Side-chain replacements in a nanobody designed against bacterial MsrB

The site on bacterial peptide methionine sulfoxide reductase MsrB posed a mixed chemical problem. Methionine, leucine, isoleucine and phenylalanine side chains lay among charged residues and exposed loop backbone, so a binder had to cover nonpolar surface while accommodating polar groups that would otherwise bond with water. All structures and effects on binding described here came from computation rather than experiment.

Target sequence: MPRQDEAVAQDKSGDVEKVTIVEVASDGTTKGAVTVDKVVRTKEEWKERLTDEQYYVTREKGTERAFTGKYNKHYEDGVYKCIGCGTPLFASGTKYESGTGWPSFYEPVAEENIDEKMDLSYGMIRTEVLCKRCDAHLGHVFTDGPQPTGLRYCMNSASLDFEPEKKAPSEK

Starting nanobody (VHH) sequence: QLQLVESGGGLVQAGGSLRLSCTASGSVGIAGWFRQGPGKEREFVAYIRYRDDLTYYADSVKGRFTISRDNAKNTLYLQMNSLKSEDTAVYYCAATDKNNGEYQVWGKGTRVTVSS

In silico complex, binder last:
Amino acid sequence: MPRQDEAVAQDKSGDVEKVTIVEVASDGTTKGAVTVDKVVRTKEEWKERLTDEQYYVTREKGTERAFTGKYNKHYEDGVYKCIGCGTPLFASGTKYESGTGWPSFYEPVAEENIDEKMDLSYGMIRTEVLCKRCDAHLGHVFTDGPQPTGLRYCMNSASLDFEPEKKAPSEK
Amino acid sequence: QLQLVESGGGLVQAGGSLRLSCTASGSVGIAGWFRQGPGKEREFVAYIRYRDDLTYYADSVKGRFTISRDNAKNTLYLQMNSLKSEDTAVYYCAATDKNNGEYQVWGKGTRVTVSS
Repeated sequence: MPRQDEAVAQDKSGDVEKVTIVEVASDGTTKGAVTVDKVVRTKEEWKERLTDEQYYVTREKGTERAFTGKYNKHYEDGVYKCIGCGTPLFASGTKYESGTGWPSFYEPVAEENIDEKMDLSYGMIRTEVLCKRCDAHLGHVFTDGPQPTGLRYCMNSASLDFEPEKKAPSEK
Repeated sequence: QLQLVESGGGLVQAGGSLRLSCTASGSVGIAGWFRQGPGKEREFVAYIRYRDDLTYYADSVKGRFTISRDNAKNTLYLQMNSLKSEDTAVYYCAATDKNNGEYQVWGKGTRVTVSS
């Protein structure tokens, strides 16, 4: 199955924006920064690629219901990637139980791979977290998380796609 | 419980300056200023994120207003310069609790009147 980022095309004339992201191995270790095309798709293209709930969350800034997402109680070793474009976002080692009913992480794999925007919806002051490469809405970041960062990246499972860690064949 | 108290409002002539203060009773994660003008809905003015001092401003105040904070006094400021009649409003501070990031409180507001 080709990667979603290989299908980047604009249906109107214009320059494709570039972004820098950090690639990681399935164990969360960095492979280094790369400059790639931003993933921009039409509403129809996203609907064709995403389930209704994934579209609602990532493209319409929806929030999945607490305690319903498939990654809420998921603690396998690996990397959580953006469901829209495959950009690595969070490593399993930073995932923790917050009691909120949403998957929670205390830091991303790289700050380059996310954007943060002010969110004033619902009369609240919050910081929205988006995928750097495709602008998918992922969730919010709060200041009530654990050490070492004190941060809680409160993510929607519907915005994430988990890649299990692969054991190296050169095991010693 | 986190509580917020604004001060510093008053009457000022157009082109003038005023500084608002908002003192918090506890630890703050994110804080900001909102305002409600006569017959208008409450609107965002500026915010500051305490963990890294990242600031954001509404387009209508960018370049004229500066949000800042003093950790020792647990106080948020809004420095308002080049005031215009359309800045007339009740100004409210709002803040989230650092240790419960989904809990947010509002101050009671301080009135700013800009005369021509």

Numbering is sequential along each chain, not by an antibody scheme, and residues belong to the binder unless assigned to the target. In the starting model, I30, F34, F44, Y47 and Y56 covered a hydrophobic patch formed by target M118, L120 and I125. Salt bridges joined R49 to target E116 and E102 to target R152, while K98, G101 and Q104 hydrogen-bonded to target loops. Each trial was compared with the parent sequence, meaning the best design up to that point.

Trial 1. Y56V, G101F and Q104R together gave a far poorer predicted binder and were discarded. The variant could not be placed reliably on the target. In the parent sequence, Y56 had rested against target M118, the G101 backbone had bonded to target D144, and Q104 had bonded to the backbone of target G123 and I125. A bulky phenylalanine or a longer, charged arginine may have disrupted these loop contacts, but no replacement was isolated.

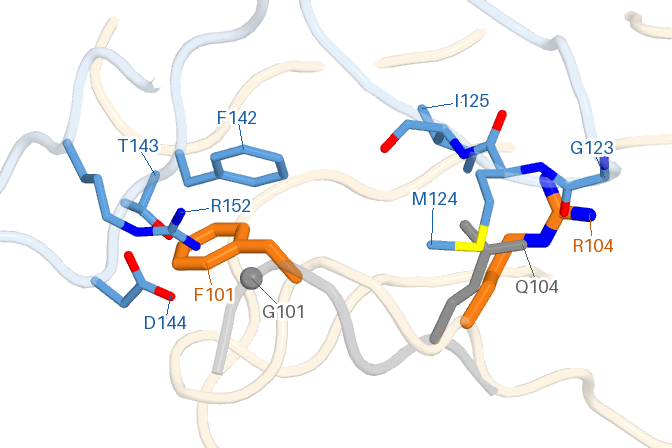
G101F and Q104R, with the variant laid onto the earlier pose near target G123, M124, I125 and D144, showing old side chains in gray, new ones in orange and target residues in blue. Each close-up shows one of several predicted models, with close polar atoms joined by dashes; some don't hold up in repeat predictions, and the text doesn't count them.

Trial 2. K98L and Y103H left predicted affinity about the same and were not retained. Leucine kept the hydrogen bond from the position 98 backbone to target T143, a bond that requires no particular side chain, and added packing against that threonine. Neither tyrosine nor histidine at position 103 touched the target consistently.

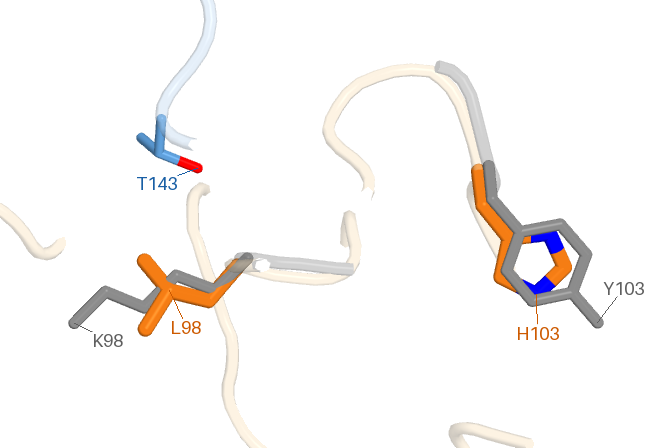
K98L and Y103H, shown with target T143.

Trial 3. With I30E, L54V and G101A, the modelled interface improved, and all three entered the parent sequence. E30 lay against target I125 as isoleucine had, presumably through its methylene groups, and position 54 made no lasting contact in either form. A101 preserved the backbone bond to target D144 and added packing against target F142 and D144. Elsewhere, Y50 met target T143, and the K98 side chain bonded to that residue's backbone. Closer engagement of this loop may have helped, although the gain could not be assigned to one replacement.

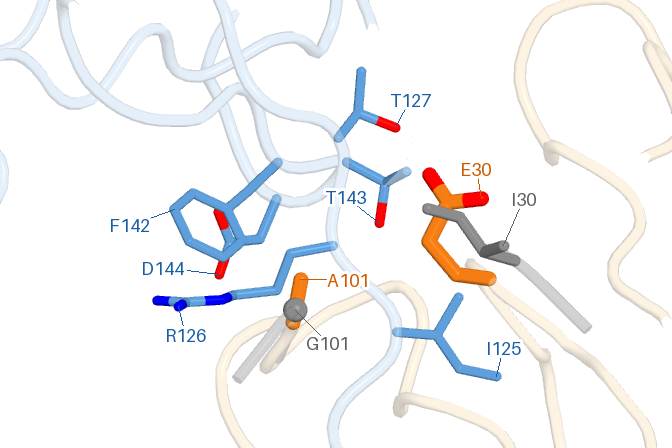
G101A and I30E, shown with target I125, R126, T127, F142, T143 and D144.

Trial 4. N99E and the reversion A101G produced a better predicted binder, and both were carried forward. Position 99 only grazed target D144 before and after. Glycine gave up the packing made by alanine but kept the backbone bond to target D144. The contacts did not explain the improvement, though they suggested that the alanine methyl group was dispensable.

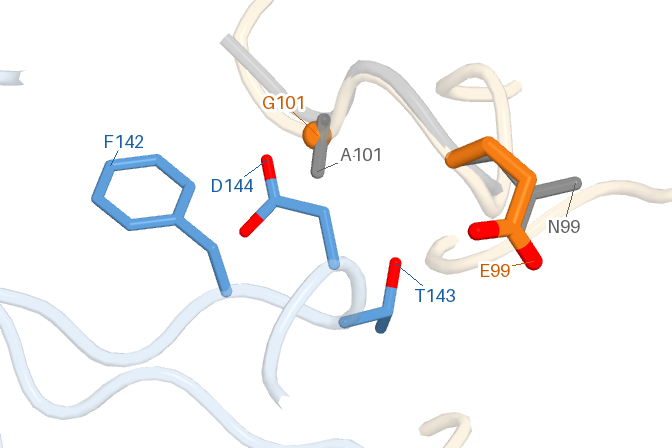
A101G and N99E beside target F142, T143 and D144.

Trial 5. The variant carrying E30I, K98L and E99N was predicted to bind more weakly and was set aside. Contacts at positions 30 and 99 were unchanged. L98 still packed against target T143 but had no amino group to donate a hydrogen bond to its backbone. The bond from Y47 to target T127 also disappeared, as did packing of R49 against target E116 and Y50 against target T143. The lost hydrogen bonds were a plausible cause, with responsibility among the replacements unresolved.

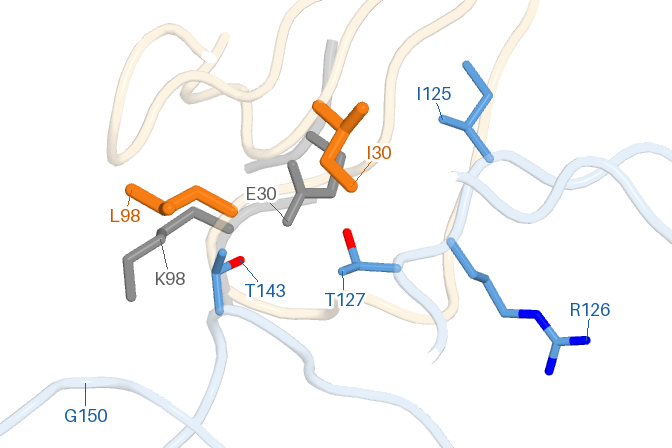
K98L and E30I, shown with target I125, R126, T127 and T143.

Trial 6. G29T with K98L was expected to reduce affinity sharply, and the parent sequence stood. No dependable binding geometry emerged. G29 had only brushed target T143, but glycine permits backbone conformations that are unfavorable for threonine, so the binder loop may have been distorted. Earlier variants containing L98 had remained docked, which cast suspicion on G29T or on the combination.

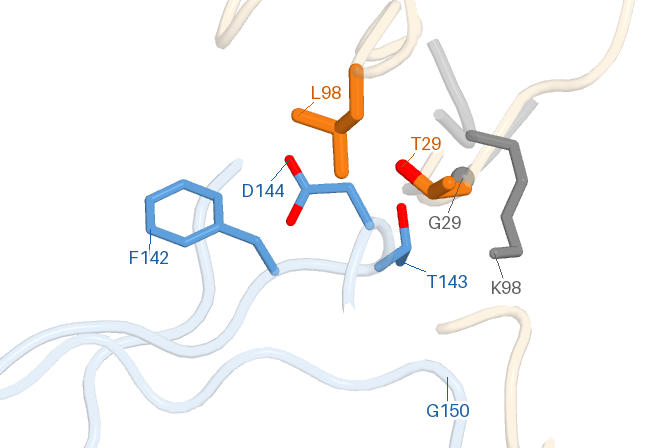
K98L and G29T, with the variant laid onto the earlier pose near target F142, T143, D144 and G150.

Trial 7. E30L alone made no appreciable difference to predicted affinity and was not adopted. Leucine maintained contact with target I125 and reached target R126, while T96 also settled against target I125. In exchange, R49 and Y50 lost packing contacts, and R51 lost a salt bridge to target E111. Gains and losses may have cancelled, and a negative charge at position 30 appeared unnecessary in this background.

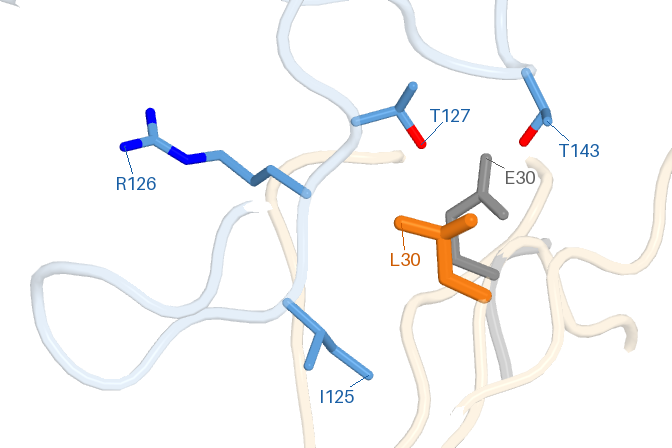
E30L beside target I125, R126, T127 and T143.

Trial 8. After K98I, predicted affinity was lower, so lysine stayed. The binder backbone still bonded to target T143, but the side-chain hydrogen bond and packing at that residue were gone, along with R49 packing against target E116. This single replacement suggested that the reach and terminal amino group of lysine were useful in the current parent sequence.

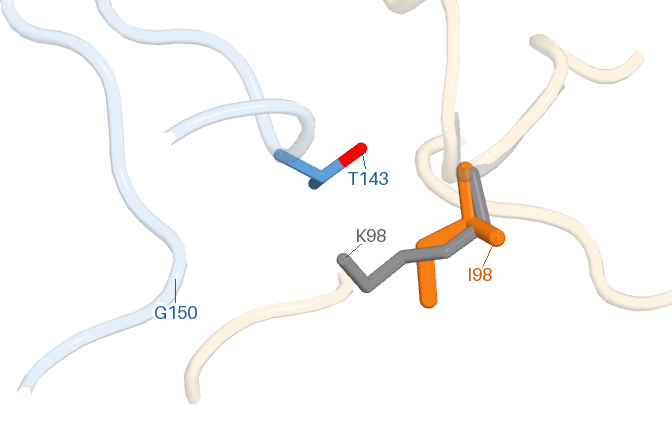
K98I beside target T143 and G150.

Trial 9. K98V yielded a poorer predicted binder and was rejected. Like isoleucine, valine retained only the main-chain bond to target T143, and R49 again lost its packing against target E116. Both side chains are nonpolar and branch close to the backbone, which probably made them poor substitutes for a long, flexible hydrogen-bond donor.

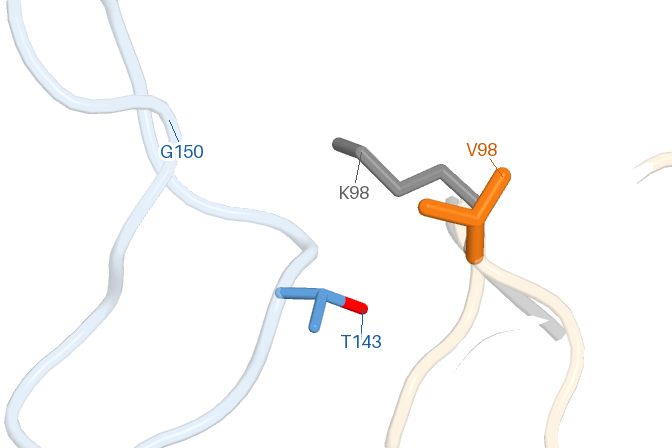
K98V beside target T143 and G150.

Trial 10. With R51L, K98T and Q104L, the modelled interface deteriorated greatly, and none was kept. L51 touched target T143 in place of the arginine's salt bridges to target E111 and E116 and its packing against target L151. T98 had no persistent contact. L104 lay against target G123, M124 and I125, but a main-chain bond to target G123 replaced the glutamine's side-chain bonds. The binder shifted, bringing E102 and Y103 onto target M124 and drawing E30 off target I125. The new packing apparently could not compensate for the combined loss of polar anchors.

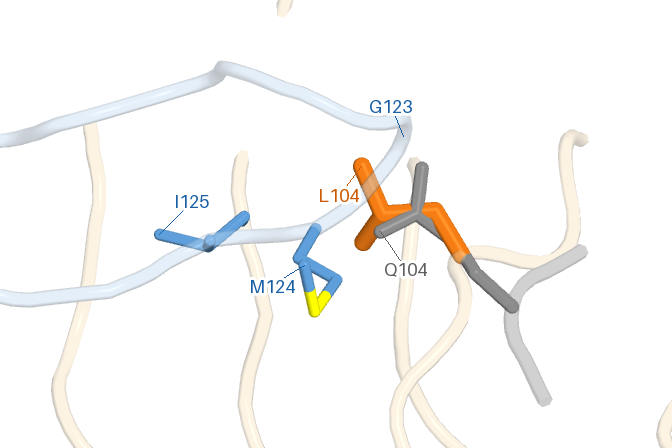
Q104L beside target G123, M124 and I125, with the old binder laid onto the new pose.

Trial 11. The E30R variant was predicted to bind much more weakly and was dropped. Its position on the target was too uncertain for contacts to be assigned. Glutamate had rested against target I125, next to target R126, so a longer, positively charged side chain may have introduced crowding, charge repulsion or both.

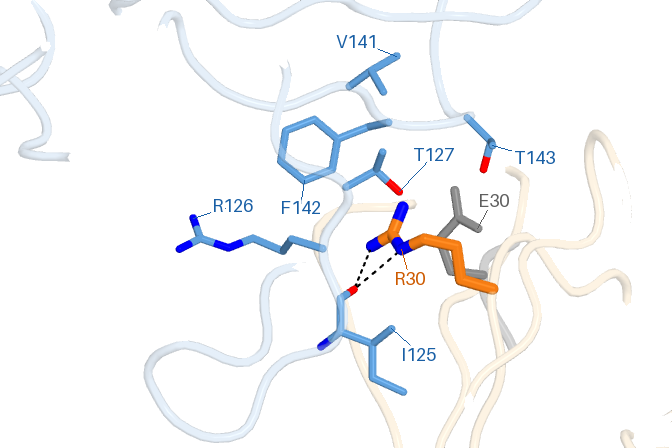
E30R, shown with target I125, R126, T127, V141, F142 and T143.

Trial 12. K98N lowered predicted affinity, leaving the parent sequence unchanged. Asparagine hydrogen-bonded to target T143 but reproduced neither the backbone-mediated bonds nor the packing seen with lysine. E30 gained a bond to target T127 and Q104 gained packing against target I125, whereas R49, Y50 and R51 lost contacts. Polarity alone therefore seemed insufficient at position 98.

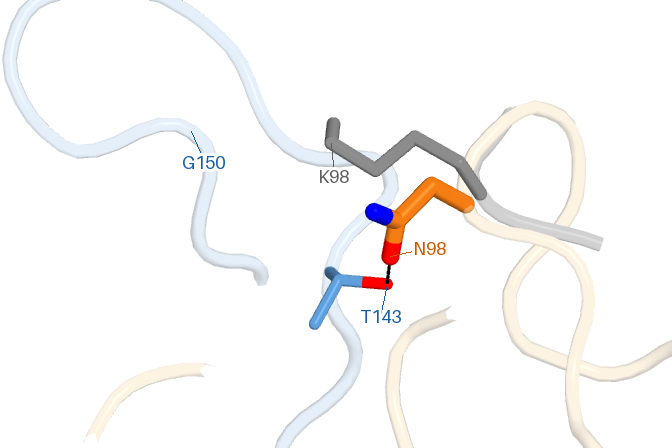
K98N beside target T143 and G150.

Trial 13. A31L combined with K98H gave a much poorer predicted binder and was not carried forward. Histidine kept only the main-chain bond to target T143, and position 31 remained in marginal contact with target I125. The contacts did not explain why the penalty exceeded those of K98I and K98V. Leucine may have fitted badly within the nanobody itself, but it was not tested separately.

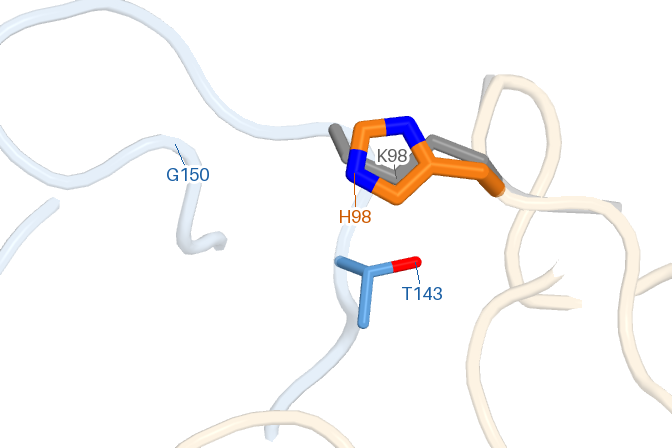
K98H beside target T143 and G150.

Trial 14. E30T was expected to reduce affinity greatly, and glutamate was retained. Threonine still touched target I125, as Q104 now did too. However, K98 lost its packing and side-chain bond at target T143, and R49 lost packing against target E116. Given that leucine had been tolerated, the short, branched shape of threonine was a likelier cause than loss of charge, perhaps acting through neighboring binder loops.

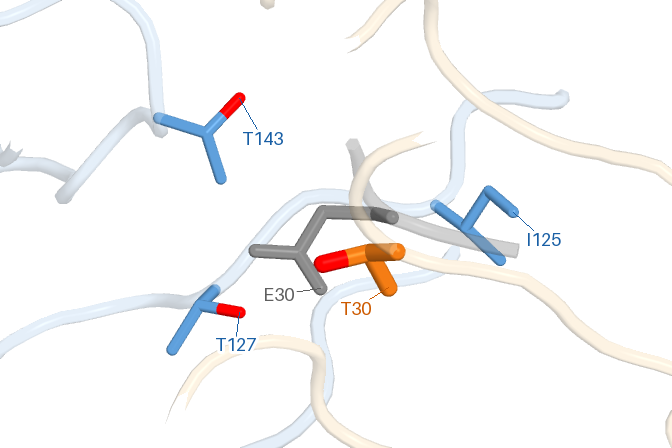
E30T beside target I125, T127 and T143.

Trial 15. Predicted affinity was lower with Y56R and D97T, and neither was adopted. Arginine lay against target M118 as tyrosine had, and position 97 stayed at the fringe of target T143. E30 gained contacts with target R126 and T127, and Q104 with target I125, while R49 and Y50 lost packing and R51 lost its bridge to target E111. These opposing changes offered no clear explanation.

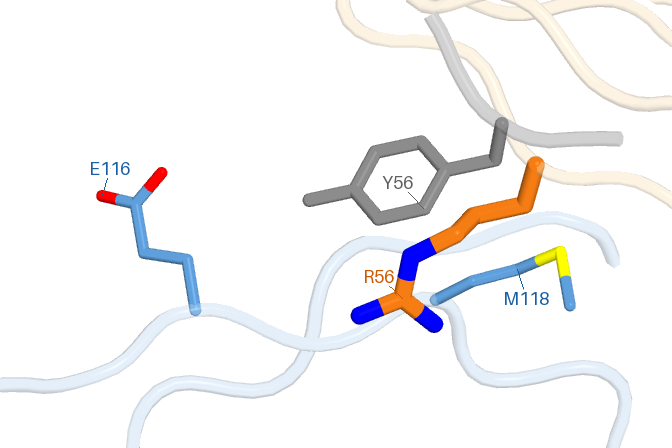
Y56R beside target E116 and M118.

Trial 16. The T96N variant was predicted to bind more tightly and became the parent sequence. Threonine had scarcely reached target I125, whereas the longer asparagine side chain hydrogen-bonded to its backbone. E30 also packed against target R126 and bonded to the backbone and side chain of target T127. Satisfying these polar groups beside the hydrophobic patch apparently outweighed the loss of R49 and Y50 packing and of the R51 bridge to target E111. Those same losses had accompanied neutral and unfavorable trials, so they were probably not decisive.

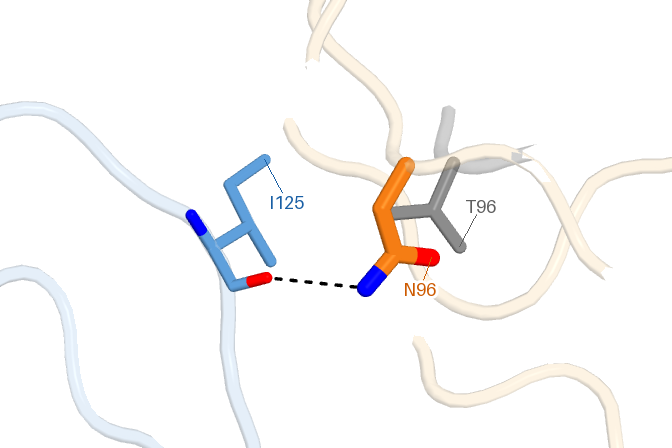
T96N beside target I125.

Trial 17. Y56V alone was expected to enhance affinity and was kept. Valine packed against target M118, as tyrosine had. A compact aliphatic group may suit this methionine, although the unchanged contacts did not establish a reason. The result suggested that the outcome of trial 1 arose from the accompanying replacements or the different background.

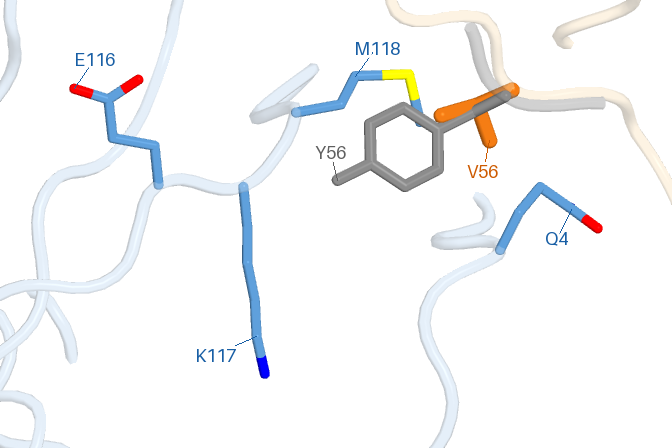
Y56V, shown with target Q4, E116, K117 and M118.

The best design overall came from trial 17. It carried I30E, L54V, Y56V, T96N and N99E, was a far better predicted binder than the starting nanobody, and had a confidently modelled interface.

Final sequence: QLQLVESGGGLVQAGGSLRLSCTASGSVGEAGWFRQGPGKEREFVAYIRYRDDVTVYADSVKGRFTISRDNAKNTLYLQMNSLKSEDTAVYYCAANDKENGEYQVWGKGTRVTVSS

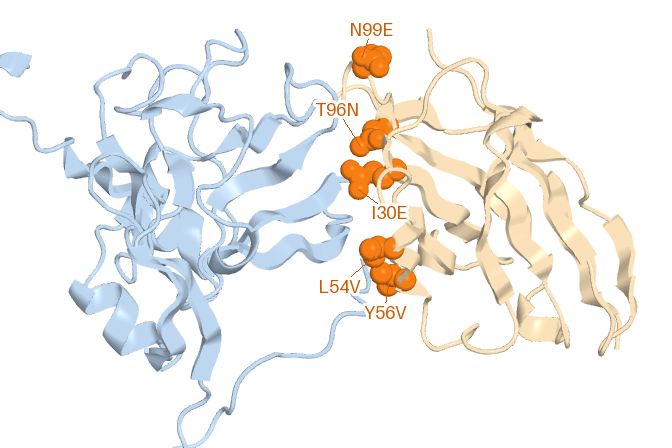
The final complex, with the target in pale blue, the binder in pale orange and side chains that differ from the start as orange spheres.

The predictions favored a hydrophobic center bordered by hydrogen bonds to the target backbone. F34, F44, Y47 and V56 covered target M118, L120 and I125, with valine preferred to tyrosine at position 56. Amide side chains at positions 96 and 104 bonded to the backbone of target I125. Glutamate at position 30 combined packing with bonds to target T127, although leucine had been comparable before T96N. R49 and R51 paired with target E116, and E102 with target R152, but these charges were never tested individually. V54 and E99 had no demonstrated interface role.

At target T143 and D144, the models favored lysine at position 98 and a small residue at position 101. The lysine preference appeared to depend on context, since leucine was tolerated in the starting background and K98 bonded only through its backbone in the final model. The predictions argued against arginine or threonine at position 30 and against isoleucine, valine or asparagine at position 98. More tentatively, because the evidence came from combined replacements, they disfavored larger residues at positions 29 and 31, a bulky one at position 101, and removal of the polar side chains of R51 and Q104.